User: Which surface does this nanobody cover on its target, a head-tail adaptor protein from Methylocystaceae?
Target: MRAGRLDRAIAIERLGAMDIDLDGVPLDTWTTLATVPAEVVQVAADEFLTGAGVSQSTTIIFRVRYLDGLQETDRVRFNGRAYGVTSLVELGRREGLEIRATTKAADALG
Starting nanobody: DVQLVESGGGLVQPGGSLRLSCAASESLANILIMAWYRQGPGEQRELVAVINLLGDTKYADSVKGRFTISRDNAKNMVYLLMSNLRPEDTAVYYCNRENKKPWGQGTQVTVSS

Predicted structure:
């Protein structure tokens, strides 16, 4: 992974307080676990019809240095928007991580 | 797999202090969450403290104000500073990455007068 291509930043967020149920912290609160440099490899917007009209989802593929512990239930915050992780692919032997994440337009139109 | 080696345990009097150390086989800069757990005789392993890559920490109520988790990425070490130790803190202490295998052998802490 070339460090010079990691010229953007993303935050890794997880629902709940770091796997500790202490002091009655609500499990419906997103917690930032890390902010890391990232490359934006691809941005794709898809349109589809719903009962409420045309909806759009945006999928972004990020590349970061390898991170242990990232889960497909986590989300990525980038430029103020949250993207749900849909897949994680290790690059090389623990050298990097490719994160596919998307906003679900159906949830936004709700 | 990430290999973890705990050290620094021992016998200490009530009110005493110990610092536990955890060496990881992978760079800590690449691990989102590190934690300390403990297991007393006949008990289930329980979470004691966590630290994330931002340095945010959380503690079990039973140790809050007495224990401090920290990480030193330059030395690739995680620490648990234990102060004002009590007999109920007696346990085998383990570091881990969010309750994931493999576990280290742990380090025994015994608080006895």
């Amino acid at each position: 992974m070339r460090a010079g291509r990691l010229d953007r930043a993303i935050a890794i967020e997880r629902l709940g307080a770091m796997d500790i149920d202490l002091d009655g912290v609500p499990l419906d609160t997103w917690t930032t676990l890390a902010t890391v440099p990232a490359e934006v490899v691809q941005v794709a917007a898809d349109e589809f019809l719903t009962g409420a009209g045309v909806s759009q989802s945006t999928t972004i593929i990020f590349r970061v240095r390898y991170l242990d512990g990232l889960q497909e239930t986590d989300r990525v915050r980038f430029n103020g928007r949250a993207y749900g992780v849909t897949s994680l692919v290790e690059l090389g032997r623990r050298e990097g991580l490719e994160i596919r994440a998307t906003t679900k337009a159906a949830d936004a139109l709700g | 797999d990430v290999q973890l080696v705990e050290s620094g345990g021992g016998l200490v009097q009530p009110g005493g202090s110990l610092r536990l150390s955890c060496a990881a086989s992978e760079s800590l800069a690449n691990i989102l969450i590190m934690a300390w757990y403990r297991q007393g005789p006949g008990e289930q392993r329980e979470l004691v403290a966590v630290i994330n890559l931002l340095g945010d920490t959380k503690y079990a109520d039973s140790v809050k104000g007495r224990f401090t988790i920290s990480r030193d990425n330059a030395k690739n070490m995680v620490y648990l500073l234990m102060s004002n130790l009590r007999p109920e803190d007696t346990a085998v202490y383990y570091c881990n990455r969010e309750n994931k295998k493999p576990w280290g052998q742990g380090t025994q802490v015994t608080v006895s007068s």

Advisor: It covers the target's strand around T32, L33 and A34, and the loops carrying M18, I20 and D68, with R14 and R94 nearby. Numbering is sequential along each chain, not an antibody scheme. All structures and binding effects here are model predictions, and experiments might disagree.

User: Each candidate mutates the nanobody and is compared with the running best, initially the start. What about L53Y with E98L?

Advisor: In CDR2, L53 shares a backbone hydrogen bond with target L33 and rests on A34; in CDR3, E98 forms a salt bridge with target R14. The pair is a predicted loss. Tyrosine reaches target V36 and L67, but both the hydrogen bond and the bridge disappear, and either could be responsible.

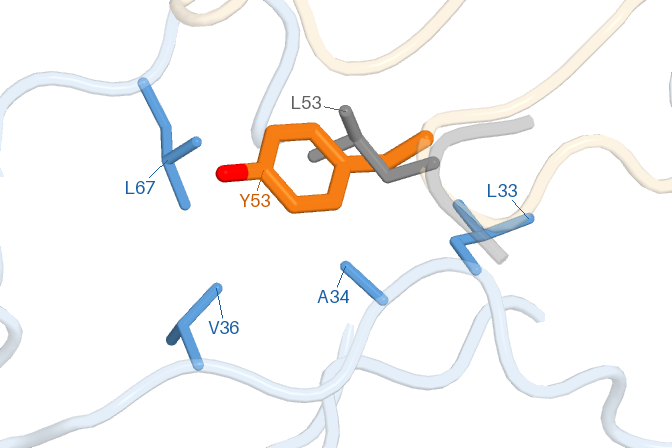
L53Y beside target L33, A34, V36 and L67, with the old side chain gray, the new one orange and target residues blue. These views use one predicted model apiece and draw its polar contacts as dashes; the discussion ignores those that don't recur across predictions.

User: And R97Y with E98W?

Advisor: CDR3's R97 pairs with target D68, as E98 does with R14. Replacing both is computed to be unfavorable. Tyrosine still lies against D68, while tryptophan only grazes target R14 and Q71. The rings probably cannot make up for two missing salt bridges.

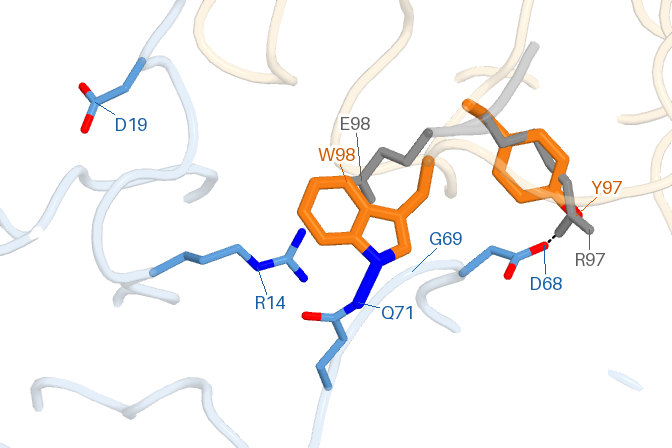
R97Y and E98W near target R14, D19, D68 and Q71.

User: What does I31L with L53T do?

Advisor: I31, in CDR1, just brushes target D68, while L53 holds the target strand. The result is a large predicted loss. No reliable bound arrangement emerges, so contacts cannot explain it.

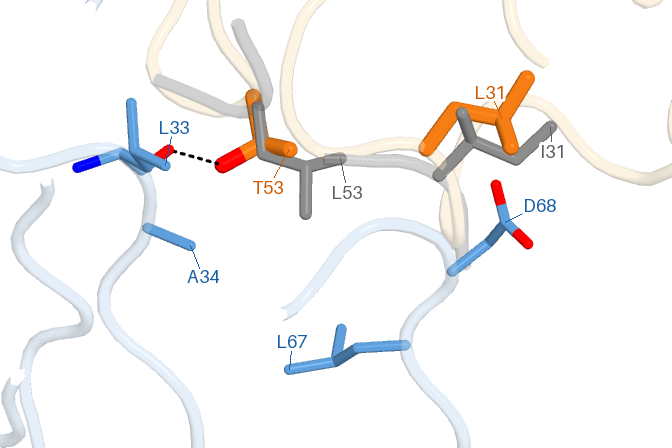
I31L and L53T with target L33, A34, L67 and D68.

User: Suppose L53S comes with L54D.

Advisor: L53 contacts target L33 and A34, and its neighbor L54 lies across T32, L33 and A34. This candidate is computed to be unfavorable. Serine keeps position 53's contacts, and aspartate hydrogen-bonds to target T35 but leaves T32 and L33. Two shorter side chains may cover the strand too thinly.

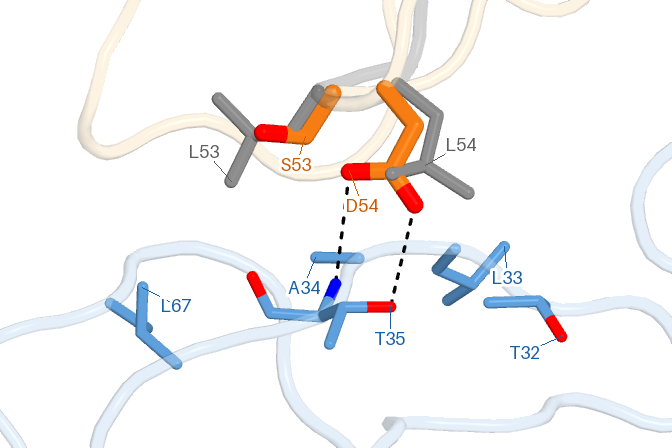
L53S and L54D along target T32, L33, A34 and T35.

User: How about L54E with T57S?

Advisor: L54 covers that same stretch, and T57, also in CDR2, skims target M18. This is a predicted gain and becomes the running best. Glutamate keeps leucine's packing and adds hydrogen bonds to target T35 and the L33 backbone. It seems long enough to do both jobs, though serine, still skimming M18, may contribute.

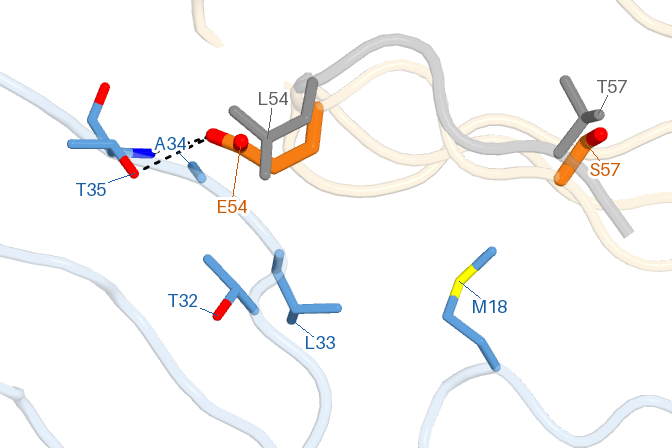
L54E and T57S with target M18 and T32 through T35.

User: What happens with L53F and E54F?

Advisor: Both original residues hydrogen-bond to the target strand and pack against it. A large predicted loss follows. The binder cannot be placed with confidence; possibly two rings crowd the strand, and phenylalanine lacks glutamate's polar tip.

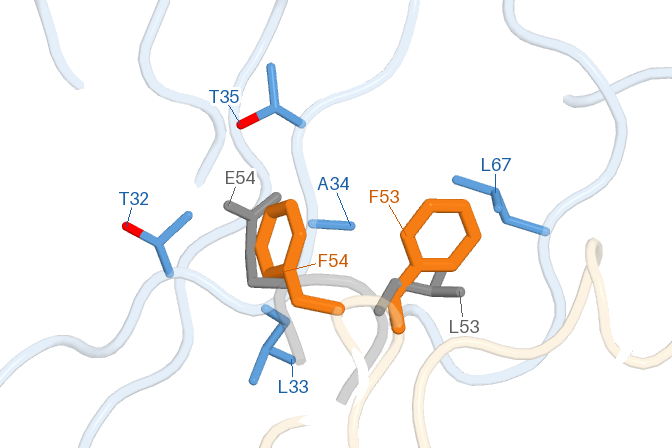
L53F and E54F beside target T32 through T35 and L67.

User: And N52L with D56Q?

Advisor: In CDR2, N52 touches target M18 and L33 and hydrogen-bonds to the T32 backbone, while D56 grazes M18 and T32. The pair is computed to be favorable and joins the running best. Leucine gives up the hydrogen bond but keeps both hydrophobic neighbors, which plausibly suit it better. Glutamine brushes target T31, and removing aspartate's charge may also help.

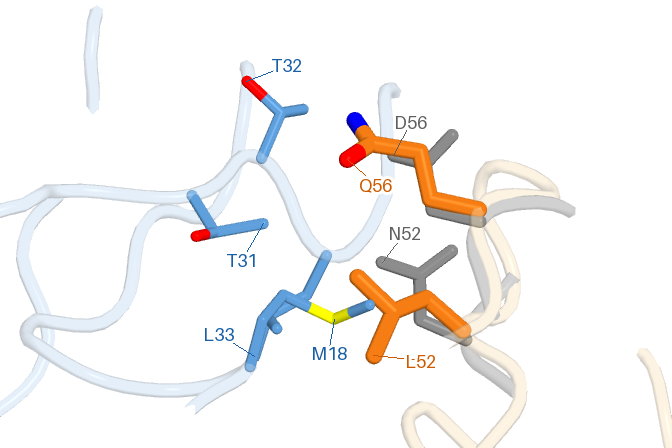
N52L and D56Q near target M18, T31, T32 and L33.

User: How does L32F with S57P fare?

Advisor: CDR1's L32 nestles among target L33, L67, G69 and L70, with a backbone hydrogen bond to D68; S57 has no lasting contact. The predicted loss is large. Without a dependable model of the complex, crowding by the ring or strain from proline remains a guess.

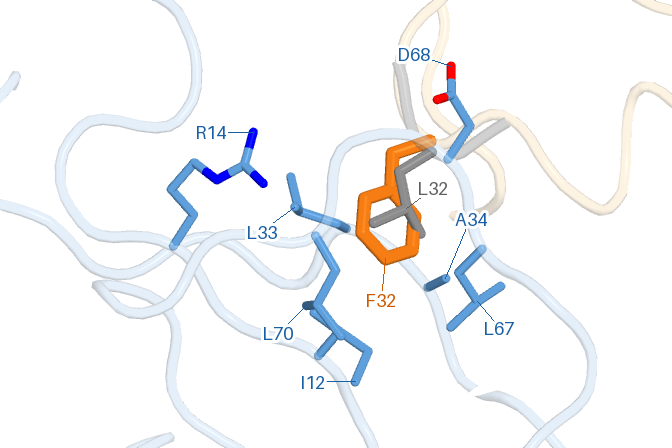
L32F amid target I12, L33, L67, D68 and L70.

User: What about L53S with K58R?

Advisor: L53 sits on target A34, and CDR2's K58 lies along target M18 and I20. Together the mutations give a predicted loss. Serine retains only the backbone bond to target L33, and arginine touches only I20, so reduced packing at either site could explain it.

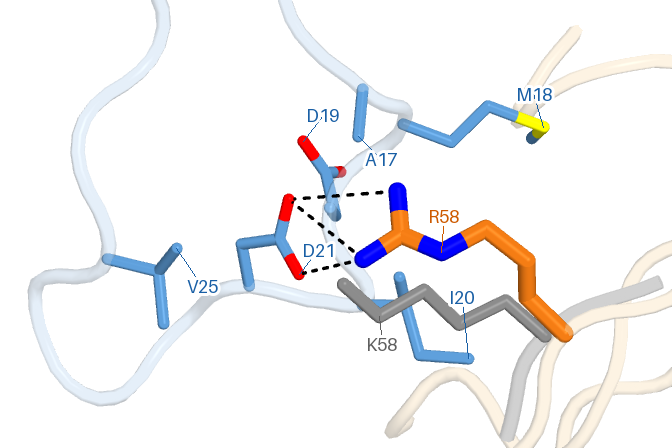
K58R by the target loop containing M18, D19, I20 and D21.

User: And E26T with I31E?

Advisor: In CDR1, E26 forms a salt bridge with target R94, and I31 lightly touches D68. The combination is computed to be unfavorable. Threonine hardly reaches R94. The new glutamate takes over the bridge but sits near negatively charged D68, and repulsion is a likely cost.

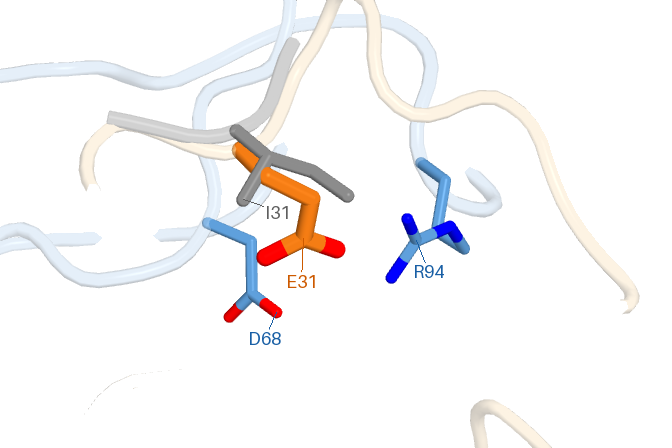
I31E with target D68 and R94.

User: What comes of N30G with S57P?

Advisor: CDR1's N30 leans on target Y66 and bonds to the D68 backbone; S57 has no regular partner. This is a predicted loss. Glycine keeps the bond but leaves Y66, proline makes no lasting contact, and binder I33, L47 and E54 each lose some packing. Altered backbone flexibility may shift the fit.

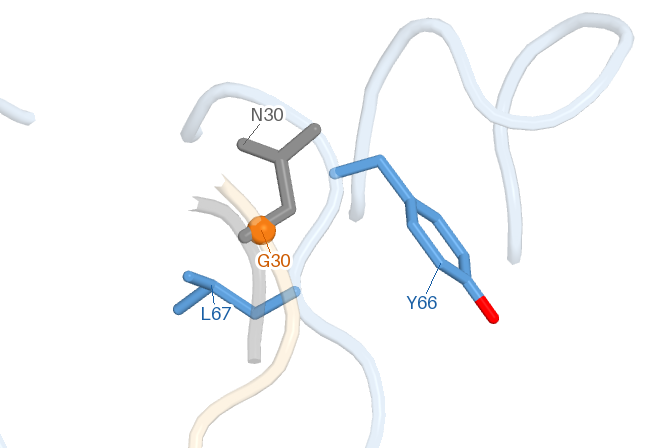
N30G next to target Y66 and L67.

User: Consider L32F with L52T.

Advisor: L32 occupies the patch around target L33 and L70, and L52 touches M18 and L33. The pair is computed to be strongly unfavorable. Phenylalanine reaches target I12 and A34 but loses the backbone bond to D68, and binder E26 parts from target R94. Threonine keeps leucine's partners and bonds to the target T32 backbone. The ring may displace CDR1, though its effect is not isolated.

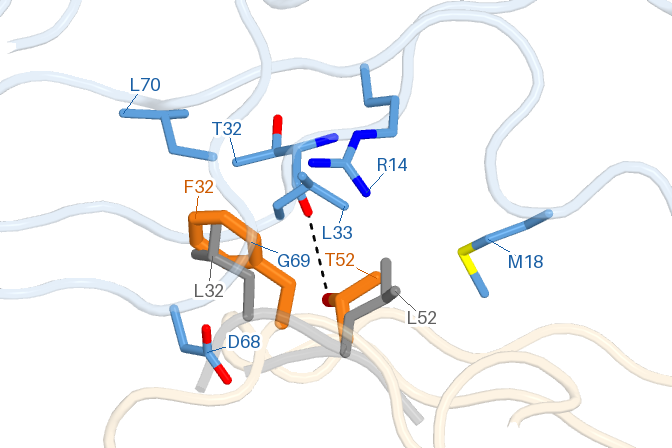
L32F and L52T with target M18, T32, L33, D68 and L70.

User: What about L28V with K100R?

Advisor: L28 in CDR1 makes no consistent contact, and K100 in CDR3 only grazes target D68 and G69. A predicted gain makes this the running best. Arginine forms a salt bridge with D68, alongside the one from binder R97, which no longer packs there. The added bridge is the likelier cause, although valine, still off the target, could affect loop shape.

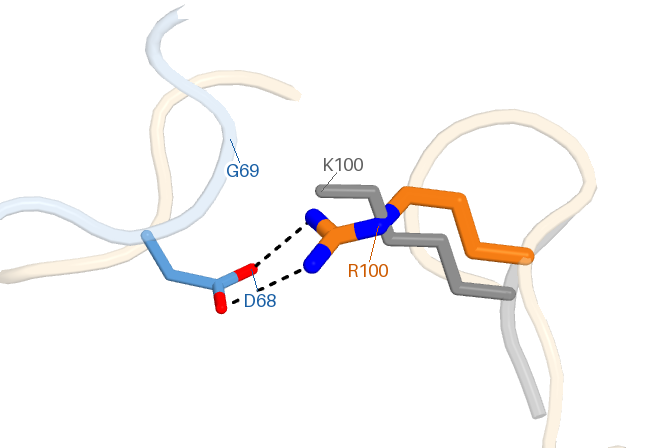
K100R beside target D68 and G69.

User: And R97P with N99S?

Advisor: R97 bridges to target D68, while N99, also in CDR3, has no stable contact. Predicted binding is essentially unchanged, so the running best stays. Proline scarcely touches D68 and serine remains uninvolved, but binder A29 and N30 gain hydrogen bonds to target R65. These, or R100's presence, may offset the missing bridge.

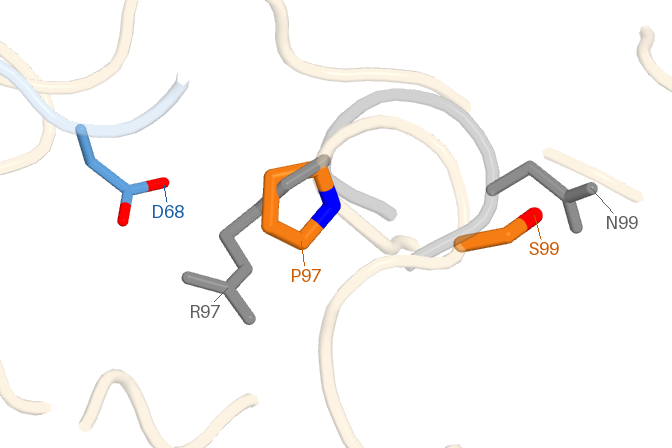
R97P and N99S near target D68.

User: How about S57T with K101D?

Advisor: S57 brushes target M18, and CDR3's K101 has no steady partner. The candidate is computed to be neutral and is not carried forward. Neither new residue engages the target, which probably explains it, though binder E26 loses its bridge to target R94.

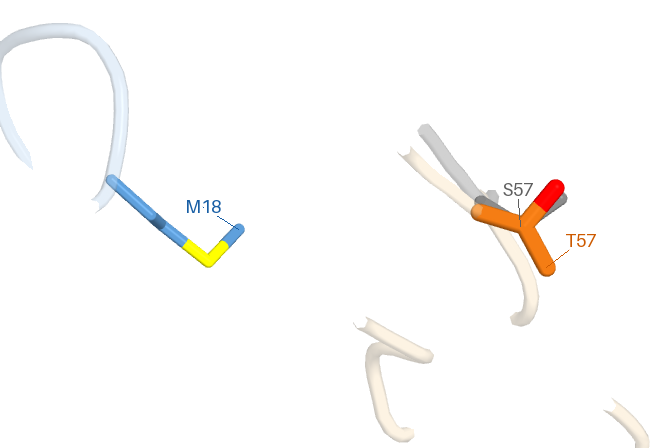
S57T near target M18.

User: And L32I with L53F?

Advisor: L32 contacts target L33 and L67 through L70; L53 holds target L33 and A34. This brings a predicted loss. Isoleucine keeps the D68 backbone bond but misses G69. Phenylalanine reaches target V36 and L67, yet positions 53 and 54 both lose their backbone bonds to L33, suggesting the ring pushes CDR2 out of line.

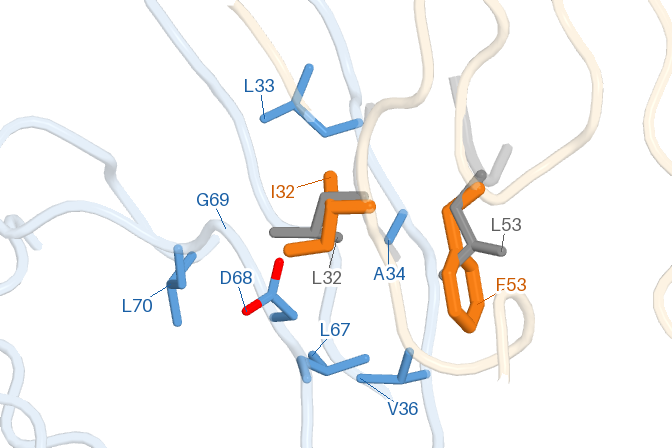
L32I and L53F with target L33, A34, V36 and L67 through L70.

User: Which design comes out best overall?

Advisor: The one carrying L28V, N52L, L54E, D56Q, T57S and K100R, a large predicted gain over the start with a confidently modelled interface.
Final nanobody: DVQLVESGGGLVQPGGSLRLSCAASESVANILIMAWYRQGPGEQRELVAVILLEGQSKYADSVKGRFTISRDNAKNMVYLLMSNLRPEDTAVYYCNRENRKPWGQGTQVTVSS

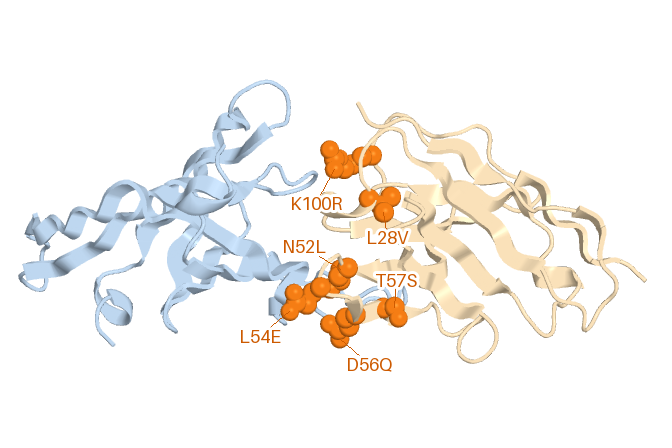
The whole final complex, with the target pale blue, the binder pale orange and side chains that differ from the start as orange spheres.

User: So what does this target want from a binder?

Advisor: The predictions favor hydrophobic packing around target L33, secured by backbone hydrogen bonds. That means leucine at binder positions 32 and 53, and probably at 52, against target M18. At 54 they favor glutamate, which covers the strand and bonds to target T35. Binder K58 covers target M18 and I20.

Around that core, they favor complementary charges: binder R100 toward target D68, and binder E98 toward target R14. The bridges from binder R97 and E26 appear more dispensable.

They disfavor rings at binder positions 32, 53 and 54, small polar residues at 53, and an acid at 31 beside target D68. Since every candidate changes two residues, each single-position preference remains an inference.